# Antibody Fv substitutions against an actinomycete helix-turn-helix transcriptional regulator

Target, a helix-turn-helix transcriptional regulator from Actinomycetes (possibly one domain of it): MPQLPTGAAFPAFVRGARLRANMTQDELAQSVRKSRRWVHDLESGKVDPSLGAAIDVAAVLGFTVSLDPSKRSDVLDEMFEHL

Starting Fv, numbered sequentially along each of VH and VL: VH: QVQLVQSGAEVKKPGSSVKVSCKASGGFKFIRIIGWVRQAPGQGLEWVGSVDLLYGTANYARKFQGRVTITADKSSNIAYMELTSLRFEDTAVYYCARHRFVDLDEDSHDVTHVLDVWGQGTTVTVSS VL: QSALTQPPSASGSPGQSVTISCTGTYNDVGRGFYVSWYQQHAGKVPKLMIFEDKKMNSGVPDRFSGSKSGNTASLTVSGLQAEDEADYYCSSYDSSLKVFVFGGGTKLTVL

A model of the two together, with the target as the first chain:
Amino acid sequence: MPQLPTGAAFPAFVRGARLRANMTQDELAQSVRKSRRWVHDLESGKVDPSLGAAIDVAAVLGFTVSLDPSKRSDVLDEMFEHL
Amino acid sequence: QVQLVQSGAEVKKPGSSVKVSCKASGGFKFIRIIGWVRQAPGQGLEWVGSVDLLYGTANYARKFQGRVTITADKSSNIAYMELTSLRFEDTAVYYCARHRFVDLDEDSHDVTHVLDVWGQGTTVTVSS
Amino acid sequence: QSALTQPPSASGSPGQSVTISCTGTYNDVGRGFYVSWYQQHAGKVPKLMIFEDKKMNSGVPDRFSGSKSGNTASLTVSGLQAEDEADYYCSSYDSSLKVFVFGGGTKLTVL
């Protein structure tokens, strides 16, 4: 599963995944309990979705959202070890 | 076009249980919530509860809490309503319906809610 | 829980107008009080007709209209016809409880 490089990539991801799933904007909207206008604006980058809404959209499109631990610098790890 | 097709009529004794099915033609692919409404003979419409097809969670009207279980099987595209400890007053037609989200206005992201597609109804008769 | 109150019956002669009211007891009406109207002919399934002031399918005649003032929604049937004889239910959705609430229904008789 490719990772999204930034939040700005989410609109294009949604549109691409929706079209690959052969869904209209209205069909996606119904599946995520949103207006068709909301989906249109999400895909055009005019909406900053809540985390819950973004997870719902991903789930309907057949994706899961996961959180991976970021790598910490070795400097920060050493500081915590010497506390 | 979505059609909701329900299981056939049931005759049950007091104290027993009934499980009504609701199958969506064309599947659940674009349906988020299925709701259940009942109508006793000569009476009005009464909300029973619903199931969220994405997460499988259900919500029940307070009157039915503890006696109703609403579920769905995505693989068969069938939703179910089970009512237990049946009483004579549970005699009714039970409908499933599609919950639809309606744009509140053209330029808003707000939605509101309707029941736009109804199953044909399942008559449940509770008699001794 | 808030209830939706409808008159139990209404009547009119062919060609007249009849209005069916739906009054909520919810104190924040106007900020979240949105009403849908369902028609049910005798022995038939309910059919969504109107949401607020909008017709919800192409089969709804132009003579059906919805309106709302404060805590009261109204369904008006102008140019009343024999086929309009049915039961009419209003409904609203409670977003906090995630339930639909129905009025008691109004039997419309065409005289």

All structures and effects on binding reported here were computed, and none was measured.

## CDR-H3 and CDR-H1

VH Asp103→Tyr scored far below the starting design, which served as the current lead. This CDR-H3 aspartate had rested on target Ser35 and hydrogen-bonded to the backbone of Arg36. The variant could not be placed reliably, perhaps because a bulky, neutral ring suited this basic stretch poorly.

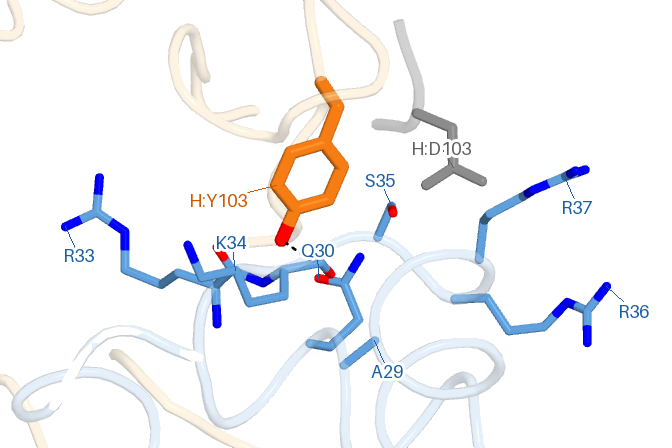
VH Asp103→Tyr near target Ser35, Arg36 and Arg37, with the old side chain gray, the new one orange and target residues blue. Only one of the repeated predictions is pictured each time, with dashes for its possible hydrogen bonds; the description keeps to bonds found in a majority of the models.

VH Arg100→Ile + Ser108→Gly + Asp110→Leu was far less likely to bind, by the model. Within CDR-H3, Arg100 had formed a salt bridge with target Asp26 and packed against Gln30, while the other two only grazed the region around Ser35. No dependable binding mode emerged, and the cause could not be assigned to one substitution.

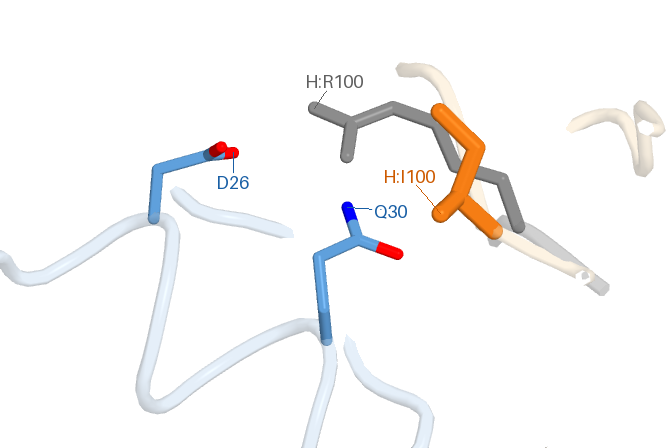
VH Arg100→Ile beside target Asp26 and Gln30.

VH Phe30→Leu + Arg32→Lys + Asp103→Asn was expected to reduce affinity sharply. In CDR-H1, Phe30 had covered target Met23 and Glu27, and Arg32 had linked the Ser31 backbone with Asp56. Although each change was conservative, together they left the placement of the Fv uncertain.

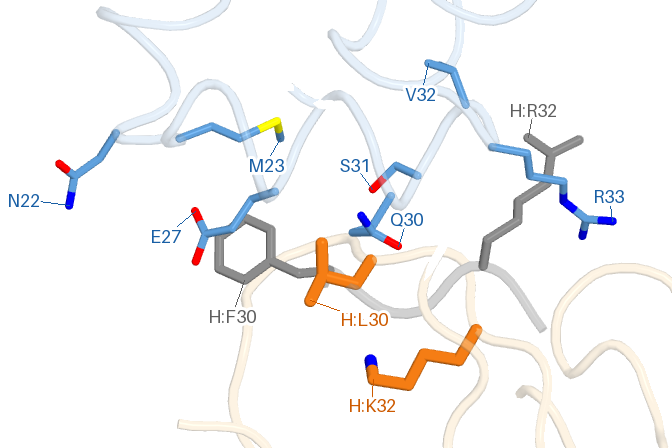
VH Arg32→Lys + Phe30→Leu near target Met23, Glu27, Ser31 and Arg33.

VH Ser108→Tyr underperformed the current lead by a wide margin in silico. The serine had made only glancing contact with target Ser35 and Arg37, yet the tyrosine variant yielded no credible complex. A large ring may have crowded the interface or altered the shape of CDR-H3.

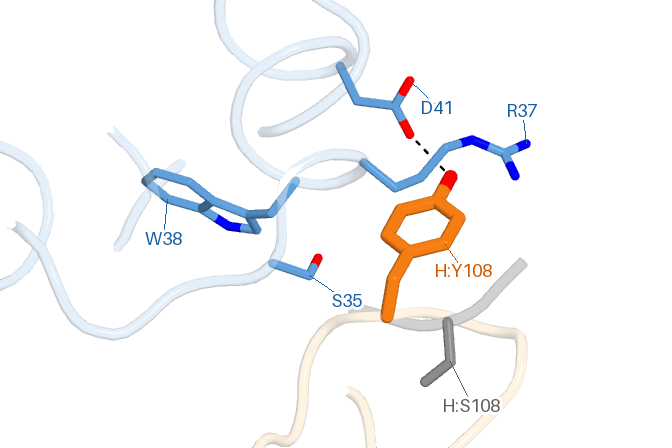
VH Ser108→Tyr near target Ser35, Arg37 and Trp38.

VH Arg100→Leu scored about level with the current lead and was not kept. Leucine gave up the salt bridge to target Asp26 but still lay against Gln30 on the same helix, suggesting that packing mattered more here than charge.

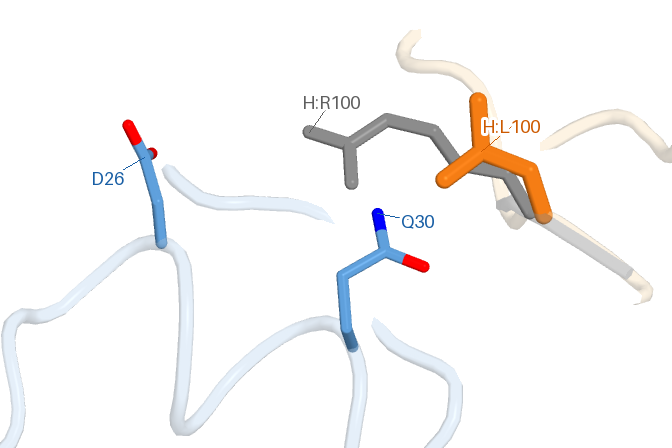
VH Arg100→Leu beside target Asp26 and Gln30.

VH Phe101→Ile + Asp103→Asn + His109→Trp was expected to hurt binding severely. Phe101 had packed against target Gln30 and Arg33, with a backbone hydrogen bond to Gln30. His109 had lain on Arg37 and Trp38 and hydrogen-bonded to Asp41. With three CDR-H3 contact residues changed at once, the model found no convincing fit.

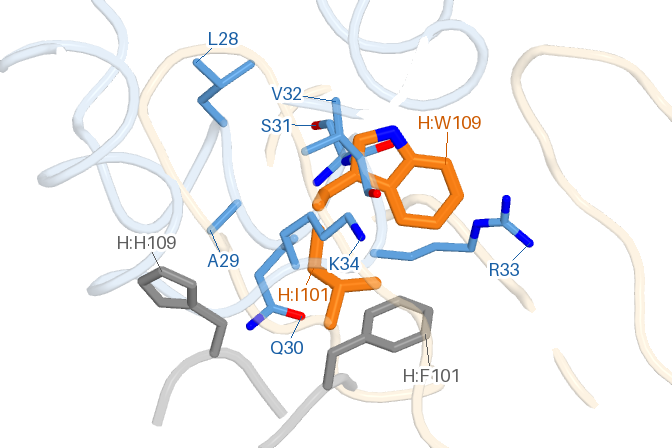
VH His109→Trp + Phe101→Ile, laid onto the earlier design's pose, with target Gln30, Arg33 and Lys34.

On its own, VH His109→Gly scored far below the current lead. Glycine lost the packing and hydrogen bond along the target's Arg37–Asp41 helix and merely brushed Trp38 and the preceding loop. VH Val111 shifted from target Ser35 to Arg33, and VH Asp103 lost its bond to Arg36, so the ring had probably helped seat the whole of CDR-H3.

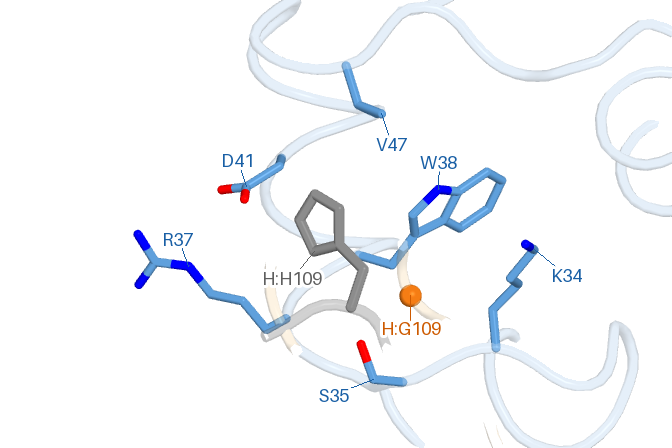
VH His109→Gly facing target Arg37, Trp38 and Asp41.

By the model, VH Arg32→His + Arg100→Asp + Asp103→His was much less likely to bind. It removed the arginines paired with target Asp56 and Asp26, along with the carboxylate near Arg36. No reliable pose resulted. Repulsion between VH Asp100 and target Asp26 was one of several possible causes.

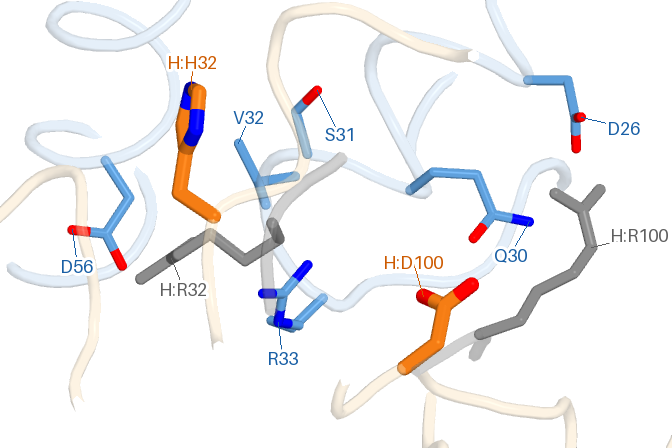
VH Arg32→His + Arg100→Asp near target Asp26, Ser31, Arg33 and Asp56.

## CDR-H2 and the Asp56 helix

VH Tyr55→Phe was expected to reduce affinity. The CDR-H2 tyrosine had both packed against and hydrogen-bonded to target Asp56, whereas phenylalanine only skimmed Asp56 and Ala59. The contacts of VH Phe30 with target Met23 and VH Asp103 with target Arg36 also disappeared. The hydroxyl thus appeared to hold the ring against an acidic site.

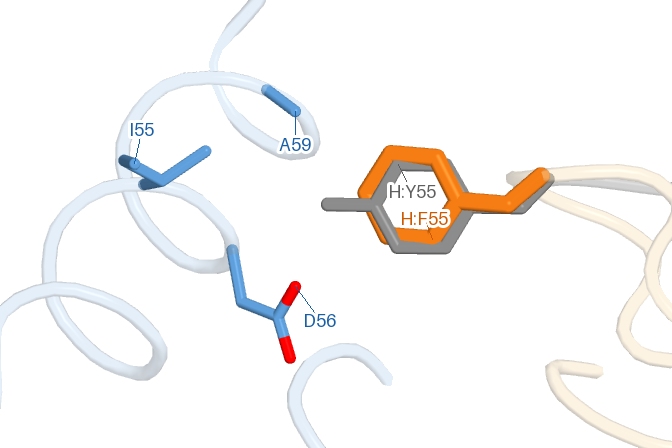
VH Tyr55→Phe beside target Asp56 and Ala59.

## The surface from Met23 to Val47

VH Arg100→Tyr outperformed the starting design in silico and became the current lead. Like leucine, tyrosine kept the packing against target Gln30 without the Asp26 salt bridge. Its flat, more rigid side chain may have fitted the helix better, although the contacts alone did not explain its advantage over leucine.

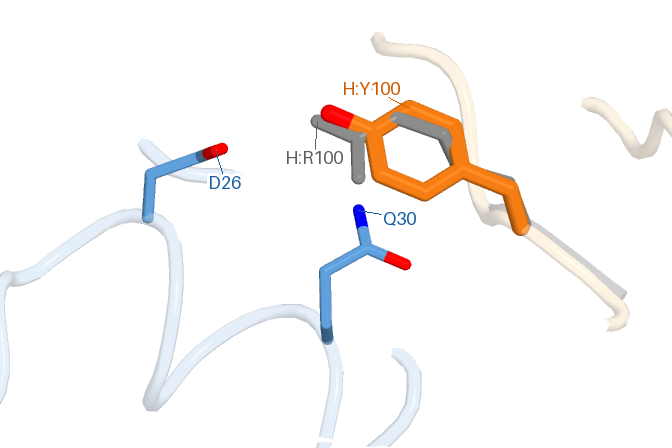
VH Arg100→Tyr beside target Asp26 and Gln30.

VH Tyr100→Arg + His109→Asp + Val111→Thr scored below the current lead. Arg100 recovered its salt bridge with target Asp26. Asp109 paired with target Lys34 and still touched Trp38, but left Arg37 and Asp41. Thr111 hydrogen-bonded to the target's Arg33 backbone, and VH Asp103 gained a salt bridge with Arg37. The added polar contacts evidently did not make up for the changes, which included losing two rings.

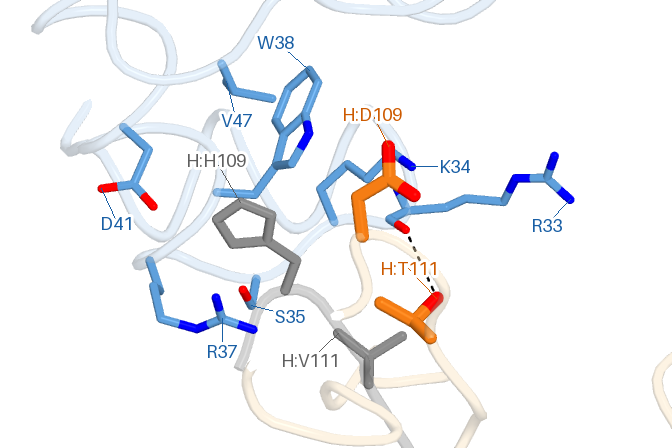
VH His109→Asp + Val111→Thr near target Arg33, Lys34, Trp38 and Asp41.

VH Phe30→Ser was expected neither to help nor to hurt appreciably, and was set aside. Serine lost target Met23 but touched Glu27 and Gln30, while CDR-H2 lost some packing. New contacts from neighboring VH Lys29 to target Asn22 and Glu27 may have compensated.

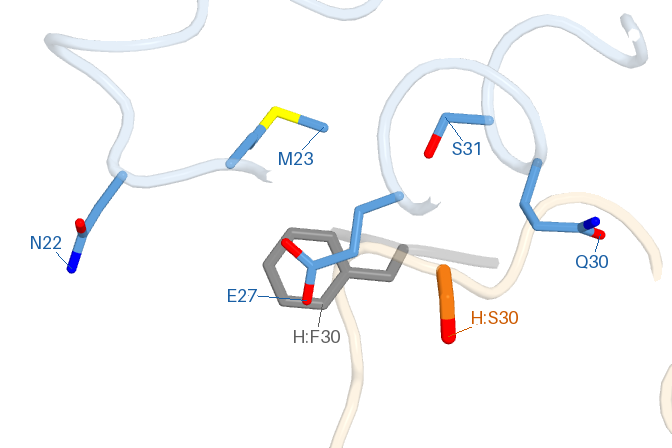
VH Phe30→Ser near target Met23, Glu27 and Gln30.

VH His109→Tyr + VH His113→Glu + VL Lys98→Glu was expected to enhance affinity, and all three substitutions joined Tyr100 in the current lead. Tyr109 preserved the histidine's contacts with target Arg37, Trp38 and Asp41, including the hydrogen bond, and also reached Val47. Glu113, at a CDR-H3 position previously without steady contact, formed a salt bridge with target Arg33.

VL position 98, in CDR-L3, made no lasting contact before or after. Its lysine had been near target Arg33 in the starting design, however, so reversing the charge may have eased repulsion. Elsewhere, VH Asp103 traded packing on target Ser35 for a hydrogen bond and paired with Arg37, which also bonded to the VH Asp105 backbone. No single substitution could be given the credit.

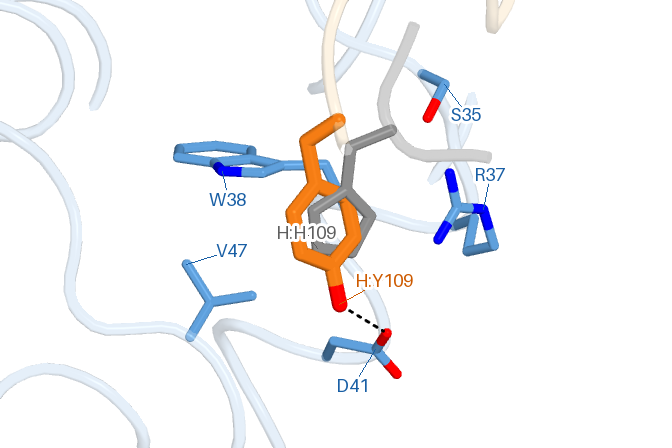
VH His109→Tyr facing target Arg37, Trp38, Asp41 and Val47.

VH Phe30→Tyr + Phe101→Tyr + Val111→Asn underperformed the current lead heavily in silico. Tyr30 lost target Met23 but gained a backbone hydrogen bond to Ser31. Tyr101 kept the phenylalanine's contacts and added a hydrogen bond to target Arg33, while Asn111 exchanged packing on Lys34 for a bond to the Arg33 backbone. Burying more polar groups may have cost more than the new bonds returned, but the contacts did not clearly account for so large a drop.

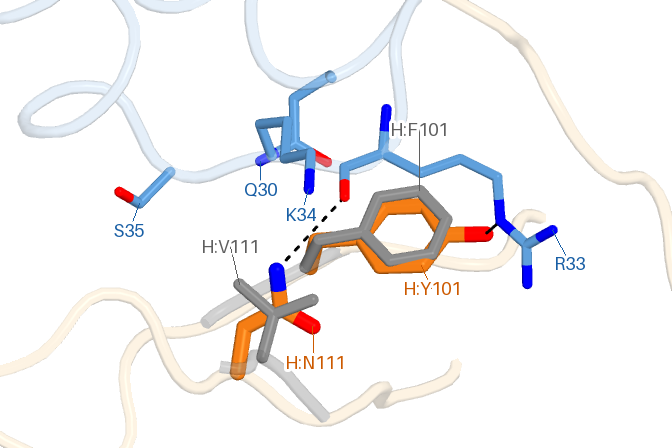
VH Phe101→Tyr + Val111→Asn near target Gln30, Arg33 and Lys34.

## Contacts around Asp56, Met23 and Trp38

VH Leu54→Val was about as likely to bind as the current lead, by the model, and was not adopted. The shorter CDR-H2 side chain withdrew from target Asp56, which also lost its salt bridge with VH Arg32 and its packing with VH Tyr55. A new salt bridge between VH Asp52 and target Arg33 may have offset these losses.

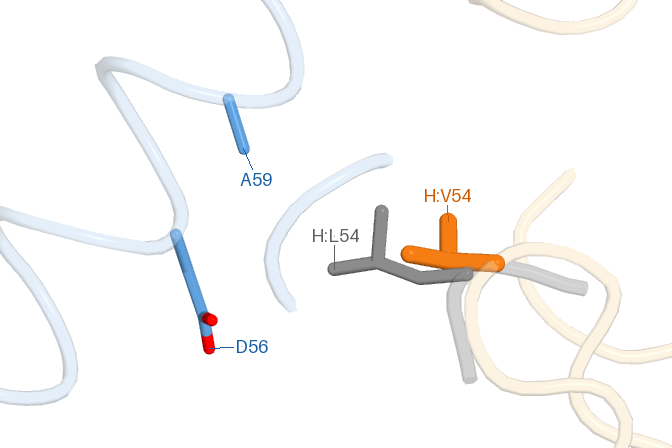
VH Leu54→Val beside target Asp56 and Ala59.

VH Arg32→Asp + Asp103→Asn + Tyr109→Gln scored far below the current lead. It reversed the charge facing target Asp56, neutralized the partner of Arg37 and removed the ring lying on Trp38. Any of these could have contributed, and the model settled on no trustworthy arrangement.

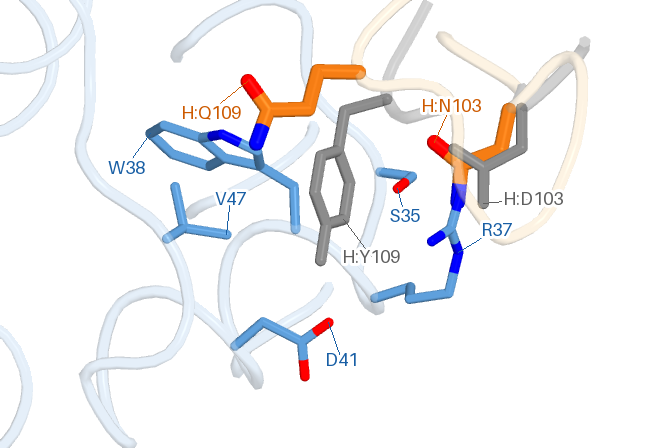
VH Tyr109→Gln + Asp103→Asn, laid onto the earlier design's pose, with target Ser35, Arg37, Trp38 and Asp41.

VH Phe30→Trp left the expected affinity essentially unchanged and was not retained. The larger ring covered target Met23 and Glu27, as phenylalanine had. Together with the serine result, this suggested a position tolerant of very different sizes.

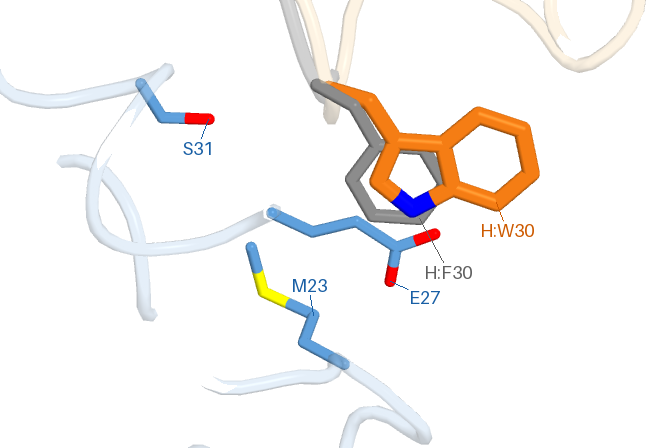
VH Phe30→Trp near target Met23 and Glu27.

Made alone, VH Tyr109→Gln was expected to hurt binding. Glutamine lost the hydrogen bond to target Asp41 and only lightly touched Lys34, Trp38 and Val47. Target Arg37 gained a bond to the VH Glu106 backbone but lost its links to VH Asp103, Asp105 and Ser108. A flexible polar side chain apparently could not replace the ring in organizing this contact.

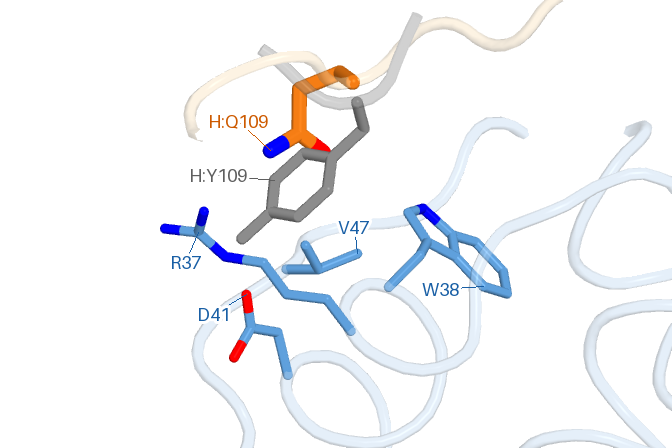
VH Tyr109→Gln facing target Arg37, Trp38, Asp41 and Val47.

## What the target wants from a binder

The best design carried VH Arg100→Tyr + VH His109→Tyr + VH His113→Glu + VL Lys98→Glu. It scored far above the starting design and had a confidently predicted interface, in which VH Tyr100 also hydrogen-bonded to target Asp26.

Final sequence: VH: QVQLVQSGAEVKKPGSSVKVSCKASGGFKFIRIIGWVRQAPGQGLEWVGSVDLLYGTANYARKFQGRVTITADKSSNIAYMELTSLRFEDTAVYYCARHYFVDLDEDSYDVTEVLDVWGQGTTVTVSS VL: QSALTQPPSASGSPGQSVTISCTGTYNDVGRGFYVSWYQQHAGKVPKLMIFEDKKMNSGVPDRFSGSKSGNTASLTVSGLQAEDEADYYCSSYDSSLEVFVFGGGTKLTVL

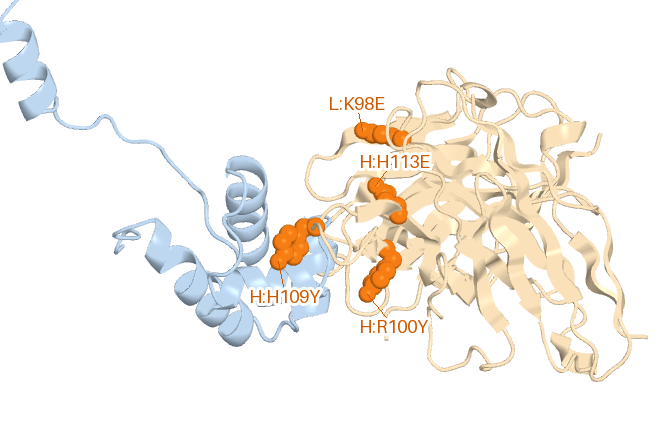
The final complex, with the target pale blue, the Fv pale orange and side chains that differ from the start as orange spheres.

The predictions favored an interface carried mainly by CDR-H3, with aromatic rings against the target's helices. VH 109 called for a ring able to cover target Arg37 and Trp38 while hydrogen-bonding to Asp41, as tyrosine and histidine did. At VH 100, tyrosine on target Gln30 was preferred to a salt-bridging arginine. In CDR-H2, Tyr55 appeared to need its hydroxyl for target Asp56.

Acidic side chains seemed to suit the target's basic stretch, with VH Asp103 at Arg37 and VH Glu113 at Arg33. Every variant that replaced Asp103 scored far lower, although only tyrosine was tried alone. VH Arg32, Phe101 and Val111 looked worth keeping, but they were changed only in combinations, and the case for Glu113 and VL Glu98 was similarly indirect. VH 30 and 54 tolerated the single substitutions tried, without gain.

The predictions argued against tyrosine at VH 103 or 108, glycine or glutamine at VH 109, and phenylalanine at VH 55. They also cautioned against trading packing for extra hydrogen bonds or salt bridges, which did not by themselves raise the expected affinity.